# A nanobody against ribosome-binding factor A

The site on bacterial ribosome-binding factor A posed a problem of mixed chemistry. Acidic, basic and nonpolar side chains lay close together across helices, strands and a loop, so a binder had to cover greasy surface without burying charges that lacked a partner.

Target sequence: MSIKHERLEGTILKEVSEILSTVIKNPKYGFVTVTDVQVTRDISFANIYVSFLNTKDVKSQDRLEELKRVKGVVRGELAKRLKIRKVPELIFKIDDSIDKGNRIEEILEDLKKTKE

Starting nanobody (VHH): EVQLVESGGGLVEAGGSLRLSCVASGLTSSLRYMAWFRQVPGQEREFVSHIIWIIGSTYYADSVKGRFTISRDNAKNAMYLQMNELKPDDTAVYYCAAVRRRKGPLNSPEAYDFWGQGTQVTVSS

Co-folded model of the target and the binder:
């Protein structure tokens, strides 16, 4: 992958992270973190890997399905922010590699909530 | 082509505080992930904390959560680890690590391409 391609992935990661923070305000889904972006070589698709914090009450798959429903709004906002001719289609995926390492933060937050 | 330099280690009594710094130089503009690891001689490197650089999201190992805080300064290309309420078990060489593209779990040393030389932290009882 070229340096320009990697910079595009980083830009999309930053912009999608900002867009999601403004679009998703439903407490049911908690906080969504974009952990990685991988764009296909022809820029047709962007895999947007996400991690969900505060998942105790809602299954991650259900939260992912709700995120997919706003995909069009997110892509539309991304297109406004990017100055490229081809804006990739967004594919949201759960980032299971972080779940193993960062599950501890979620458990500690749950413990704080249950003890209050 | 990316160079990481840690500083701020030293000797401190249990309950004390230290602040570690990691300054990145070279071709740093595409770094996405940075982390702190620590190592006791004879043991594998242990994950301490990581940060998703461009958005500032942070994650911590259980053993340090609530006591350690990772942060960044984009203008200085610097990452910090504020270590409070230090325990003798925190004694280790602390390493800064970085990578441009994710290639595995971010709490694994194999995920990172660039490493500093380490800074010693010693916590006396």
């Amino acid at each position: 992958m070229s340096i320009k391609h990697e910079r595009l992935e980083g830009t999309i990661l930053k912009e999608v992270s900002e867009i999601l923070s403004t679009v998703i305000k439903n407490p049911k889904y908690g906080f969504v973190t974009v952990t990685d972006v991988q764009v296909t070589r022809d820029i047709s698709f962007a895999n947007i890997y996400v991690s969900f914090l505060n998942t105790k009450d809602v299954k991650s798959q259900d939260r992912l399905e709700e995120l997919k429903r706003v995909k069009g709004v997110v892509r539309g906002e991304l297109a406004k922010r990017l100055k490229i001719r081809k804006v990739p289609e967004l594919i949201f995926k759960i980032d299971d590699s972080i779940d193993k390492g960062n599950r501890i933060e979620e458990i500690l937050e749950d413990l704080k909530k249950t003890k209050e | 082509e990316v160079q990481l330099v840690e500083s701020g280690g030293g000797l401190v009594e249990a309950g004390g505080s230290l602040r570690l710094s990691c300054v990145a130089s070279g071709l740093t503009s595409s770094l996405r992930y940075m982390a702190w690891f620590r190592q006791v001689p004879g043991q594998e490197r242990e994950f301490v904390s990581h940060i998703i650089w461009i958005i500032g999201s942070t994650y911590y190992a259980d053993s340090v959560k609530g006591r350690f805080t990772i942060s960044r300064d984009n203008a200085k290309n610097a990452m910090y680890l504020q270590m409070n309420e230090l325990k003798p078990d925190d004694t280790a060489v602390y390493y800064c690590a970085a990578v441009r593209r994710r290639k595995g779990p971010l709490n694994s040393p194999e995920a990172y391409d660039f490493w500093g030389q380490g800074t010693q932290v010693t916590v006396s009882s």

All structures and outcomes here were computed, so they are plausible predictions that no experiment has verified. Numbering runs sequentially along each chain, not by an antibody scheme. Every mutation was on the binder, and each round was compared with the baseline, the best design up to that point.

## Round 1: Ser29 to Asp, Arg100 to Asn

Ser29 to Asp with Arg100 to Asn raised predicted binding over the starting design. In CDR1, a hydrogen bond to target Arg7 became a salt bridge, while CDR3 position 100 only grazed target Glu6 before and after. The charge pair was the likelier cause, though neither mutation was tested alone. Both entered the baseline.

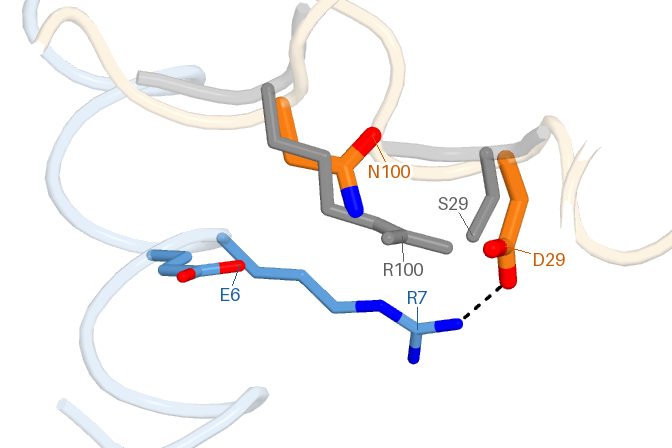
Ser29 to Asp and Arg100 to Asn near target Glu6 and Arg7, with old side chains gray, new ones orange and target residues blue. These views use one predicted model apiece and draw its polar contacts as dashes; a bond that most other predictions lack is treated as absent in the text.

## Round 2: Asp29 to Ser, Arg32 to Lys

In this model, Asp29 to Ser with Arg32 to Lys left the binder far worse at binding. No reliable pose emerged, and the baseline stood. Asp29 had paired with target Arg7, and CDR1's Arg32 with target Glu9 and Asp36. The contacts did not explain so large a fall, since the starting design had tolerated Ser29 and lysine kept the positive charge.

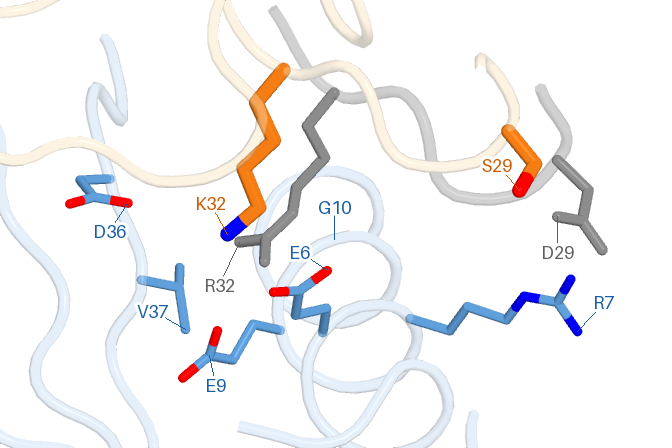
Arg32 to Lys and Asp29 to Ser beside target Arg7, Glu9 and Asp36.

## Round 3: Tyr33 to Phe, Asn100 to Ile

I'd call Tyr33 to Phe with Asn100 to Ile a heavy loser for predicted binding. The model could not place the variant with confidence, and it was dropped. Tyr33 in CDR1 had hydrogen-bonded to target Asp36 and the Thr35 backbone, which phenylalanine's side chain cannot do. Isoleucine also removed a polar group near target Glu6, so either mutation may have contributed.

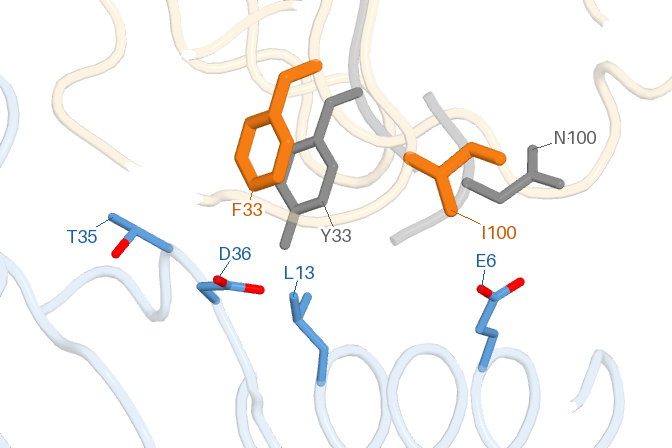
Tyr33 to Phe and Asn100 to Ile with target Glu6, Thr35 and Asp36.

## Round 4: Ile54 to Val, Pro105 to Gln

According to the prediction, Ile54 to Val with Pro105 to Gln loosened the binder's hold. In CDR2, the shorter valine still touched target Leu13 but no longer Gly10. Gln105 in CDR3 lay against target Ser97 as proline had, but binder Leu106 lost target Ile98. Thinner packing probably outweighed a new bond from binder Arg32 to the target's Val37 backbone. Neither mutation was kept.

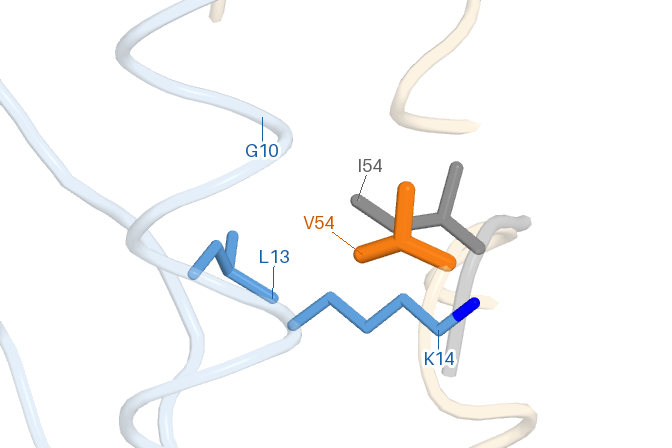
Ile54 to Val near target Gly10, Leu13 and Lys14.

## Round 5: Arg32 to Lys, Tyr33 to His

Arg32 to Lys with Tyr33 to His sent predicted binding sharply up. Lysine kept the salt bridges to target Glu9 and Asp36, and added contact with Gly10 and a hydrogen bond to the Val37 backbone. Histidine preserved tyrosine's hydrogen bonds and also rested against target Asp36. Elsewhere, binder Ser30 and Asn100 engaged target Glu6, and binder Ile52 reached target Leu13.

The smaller pair may have let the binder sit closer. Both joined the baseline, and Lys32's opposite showing in round 2 suggested that its value depended on the surrounding residues.

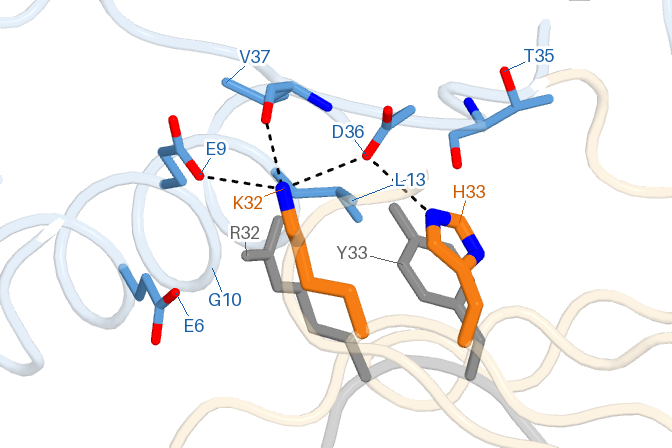
Arg32 to Lys and Tyr33 to His with target Glu9, Gly10, Thr35, Asp36 and Val37.

## Round 6: Ile54 to Trp, Arg102 to Pro

Ile54 to Trp with Arg102 to Pro appeared in the model to leave binding much worse. The pair gave no dependable pose and was discarded. Tryptophan may have been too bulky for isoleucine's place against target Gly10, Leu13 and Lys14. Proline removed the charge that had paired CDR3 with target Asp36 and Asp95, and may also have distorted the loop.

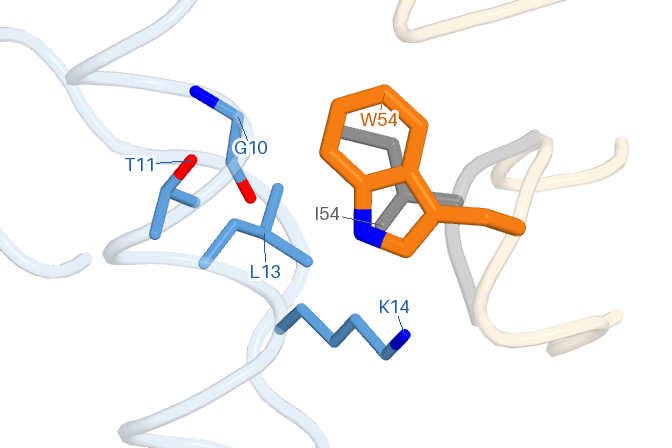
Ile54 to Trp, laid onto the earlier design's pose, near target Gly10, Leu13 and Lys14.

## Round 7: His50 to Lys, Arg101 to Tyr

I'd rate His50 to Lys with Arg101 to Tyr a severe loss for predicted binding. The docking became uncertain, and the baseline stayed. His50 in CDR2 had only brushed target Ile98, whereas Arg101 in CDR3 had touched target Met1 and formed a salt bridge with Glu9. Losing that charge was a plausible cause, though the new lysine could have shared the blame.

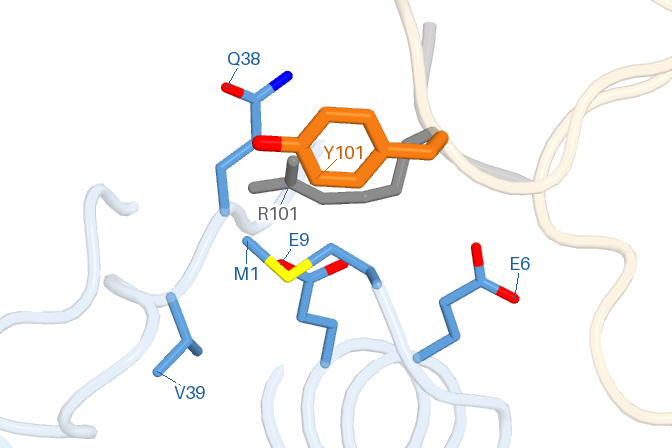
Arg101 to Tyr, laid onto the earlier design's pose, near target Met1, Glu6 and Glu9.

## Round 8: Leu27 to Ile, Arg101 to Glu

The prediction had Leu27 to Ile with Arg101 to Glu holding the target far less well. CDR1 position 27 lost its faint contact with target Ile3. Glu101 replaced a salt bridge with a negative charge close to target Glu6 and Glu9, so repulsion probably dominated. Binder His33 and Asn100 also lost hydrogen bonds, and the pair was rejected.

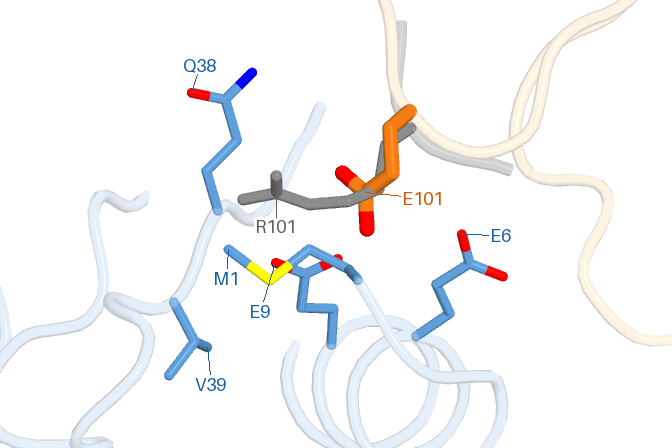
Arg101 to Glu beside target Glu6 and Glu9.

## Round 9: Lys32 to Arg, Asn100 to Arg

Lys32 to Arg with Asn100 to Arg brought predicted binding steeply down. Arg32 kept both salt bridges but lost target Gly10, and Arg100 hardly reached target Glu6, to which asparagine had hydrogen-bonded. Binder His33 and Arg102 lost their bonds to target Asp36. The larger side chains seemed to unsettle their neighbors despite having a suitable charge, and neither was retained.

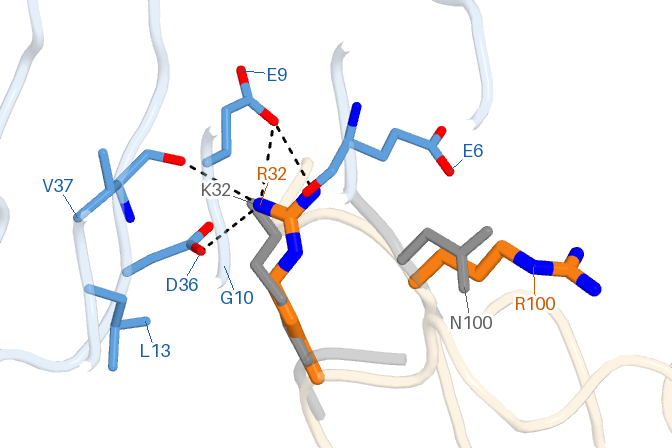
Lys32 to Arg and Asn100 to Arg with target Glu6, Glu9, Gly10 and Asp36.

## Round 10: Ser30 to Ala, Ile52 to Val

In this model, Ser30 to Ala with Ile52 to Val made for a better binder. Alanine in CDR1 kept serine's contact with target Glu6 and added Ile3, a natural partner for a methyl group. Valine in CDR2 covered target Leu13 and Thr35 as isoleucine had. The added nonpolar contact may have helped, although binder His33 lost its bond to the target's Thr35 backbone. This pair updated the baseline.

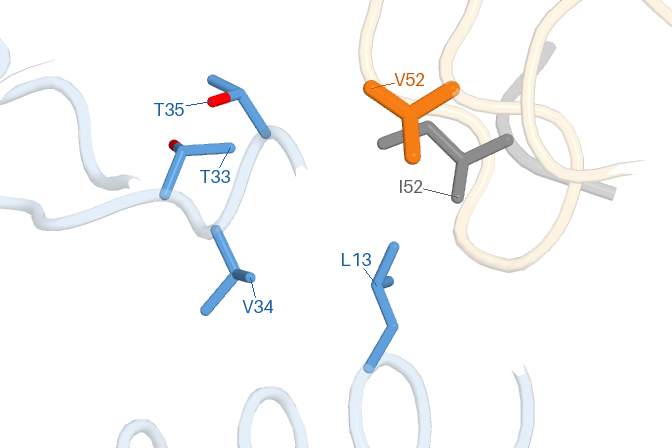
Ile52 to Val beside target Leu13 and Thr35.

## Round 11: Val52 to Ile, Asn100 to Ile

I'd call Val52 to Ile with Asn100 to Ile a loser for predicted binding. Position 52 kept the same partners, while Ile100 touched target Glu6 but could not hydrogen-bond to it. Binder His33 regained its bond to the target's Thr35 backbone, yet binder Ala30 lost target Ile3 and Glu6. Poorer seating along that helix was a possible cause, and the baseline held.

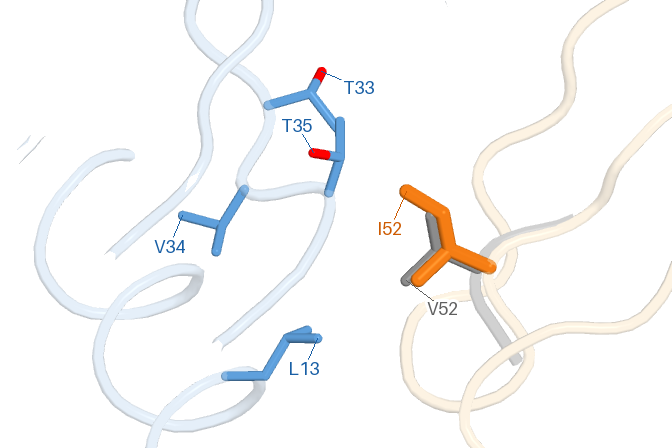
Val52 to Ile beside target Leu13 and Thr35.

## Round 12: Ile55 to Val, Asn107 to Tyr

According to the prediction, Ile55 to Val with Asn107 to Tyr left the binder's hold about the same. Valine in CDR2 kept target Leu13 but lost Ser17. In CDR3, tyrosine traded a hydrogen bond to the target's Ser97 backbone for packing along Ser97 through Lys100. Gains and losses may have canceled, and the pair was not adopted.

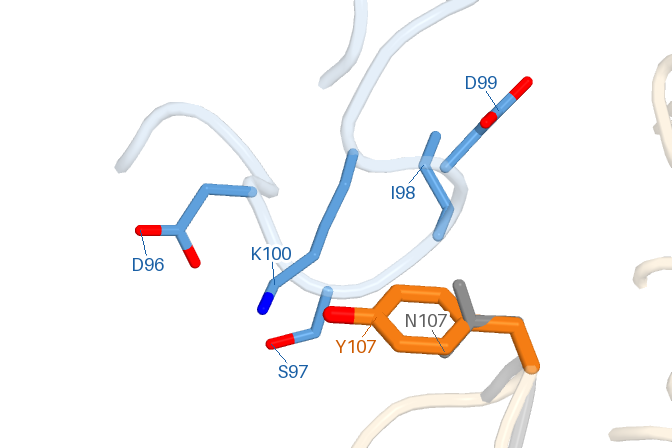
Asn107 to Tyr along target Ser97 through Lys100, with the old binder laid onto the new pose.

## Round 13: Ile55 to Asp, Asn107 to Thr

Ile55 to Asp with Asn107 to Thr cut predicted binding drastically. No credible pose was found, and the baseline remained. Aspartate put a charge where isoleucine had covered target Leu13 and Ser17, probably a costly burial. Threonine may have missed asparagine's bond to the target's Ser97 backbone, though round 12 suggested that bond was replaceable.

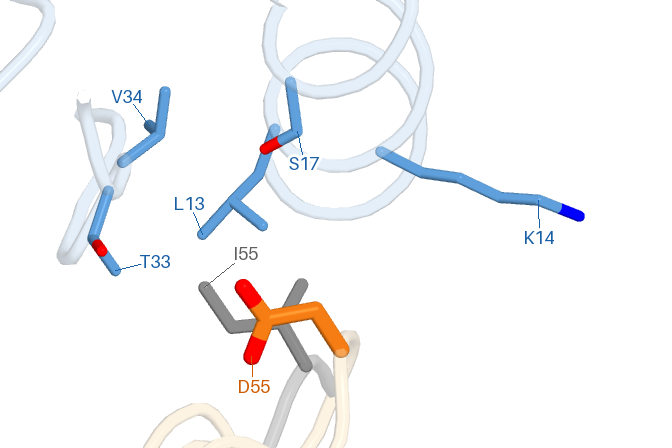
Ile55 to Asp near target Leu13, Lys14 and Ser17.

## Round 14: Tyr59 to Asp, Arg102 to Tyr

With Tyr59 to Asp and Arg102 to Tyr, the modeled binder appeared far worse at binding. Its placement was unresolved, and both were set aside. Aspartate was a poor chemical match for target Ile98, which CDR2's Tyr59 had covered. Tyr102 could not replace arginine's salt bridges to target Asp36 and Asp95. Either loss might have sufficed.

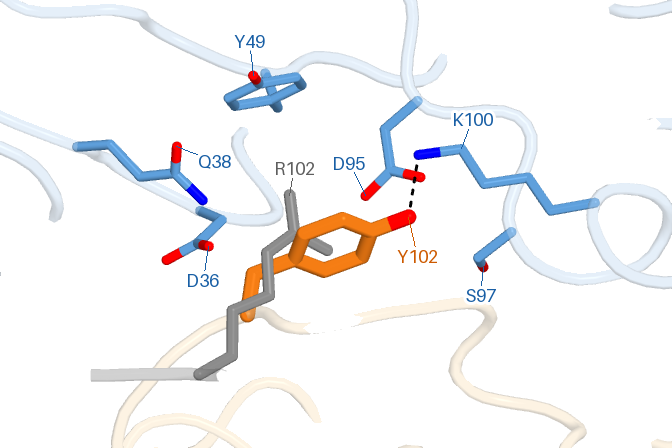
Arg102 to Tyr near target Asp36, Asp95 and Ser97.

## Round 15: Ala30 to Tyr, Thr58 to Asp

I'd count Ala30 to Tyr with Thr58 to Asp as a loss for predicted binding. Tyrosine kept target Ile3, left Glu6 and hydrogen-bonded to Arg7, while binder Asp29 lost its salt bridge to that arginine. The ring may thus have displaced a stronger interaction. CDR2 position 58 also lost its marginal contact with target Glu106. The baseline was unchanged.

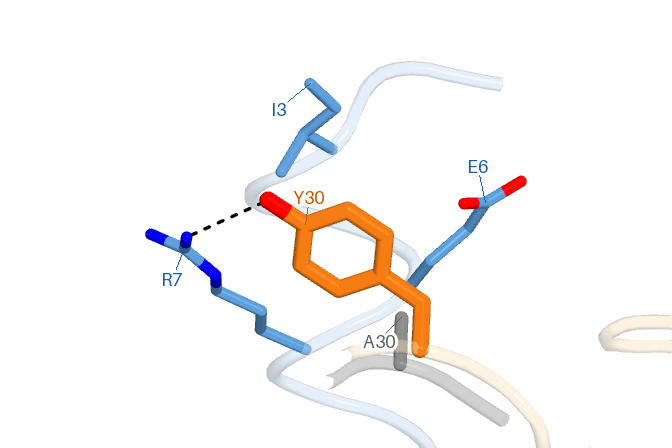
Ala30 to Tyr with target Ile3, Glu6 and Arg7.

## Round 16: Tyr59 to Ile, Asn100 to Ser

Tyr59 to Ile with Asn100 to Ser was predicted to weaken the binder's hold. Isoleucine still touched target Ile98, and serine kept the hydrogen bond to target Glu6 without asparagine's packing. Binder Ala30 and Ile54 lost target Ile3 and Leu13, respectively, suggesting a looser fit. Neither mutation was carried forward.

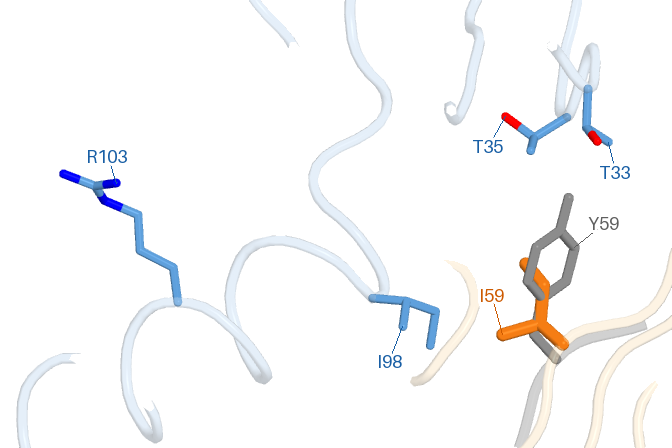
Tyr59 to Ile near target Thr35 and Ile98.

## Round 17: Val52 to Phe, Asn107 to Asp

Val52 to Phe with Asn107 to Asp drove predicted binding far below the baseline. The model settled on no trustworthy pose, and the pair was dropped. Phenylalanine may have overfilled valine's space against target Leu13 and Thr35. Aspartate lacked the amide donor that had probably bonded to the target's Ser97 backbone.

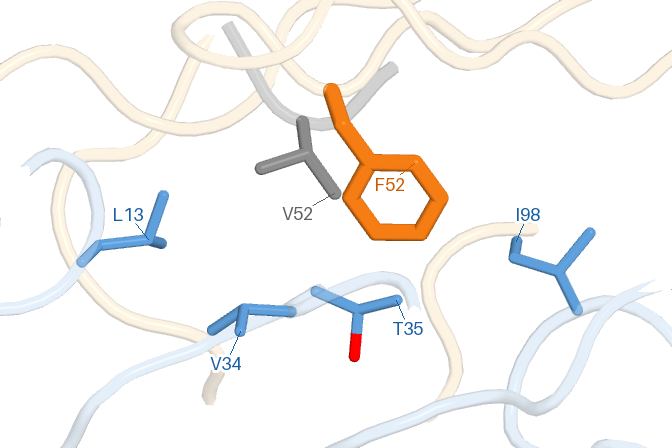
Val52 to Phe near target Leu13, Thr35 and Ile98.

## The resulting design

The best design came from round 10 and carried Asp29, Ala30, Lys32, His33, Val52 and Asn100. Its interface was modeled with confidence, and its predicted binding was far better than the starting design's.

Final nanobody: EVQLVESGGGLVEAGGSLRLSCVASGLTDALKHMAWFRQVPGQEREFVSHIVWIIGSTYYADSVKGRFTISRDNAKNAMYLQMNELKPDDTAVYYCAAVNRRKGPLNSPEAYDFWGQGTQVTVSS

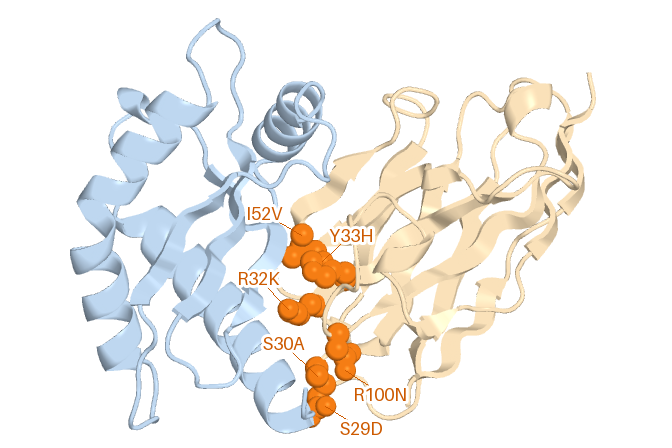
The whole final complex, with the target pale blue, the binder pale orange and side chains that differ from the start as orange spheres.

## What this target wants

The predictions favored matched charges, with binder Lys32, Arg101 and Arg102 facing the acidic patch of target Glu9, Asp36 and Asp95, and binder Asp29 facing target Arg7. Compact polar side chains completed the network: binder His33 at target Asp36 and binder Asn100 at target Glu6.

On the nonpolar surface, they favored modest aliphatic residues, with binder Ala30 at target Ile3 and binder Val52, Ile54 and Ile55 around target Leu13. Binder Tyr59 and Leu106 covered target Ile98.

The predictions disfavored losing the positive charge at binder position 101 or 102, aromatic bulk at 30, 52 or 54, and acids at 55 or 59. Because mutations always came in pairs, these preferences remain inferences about each position.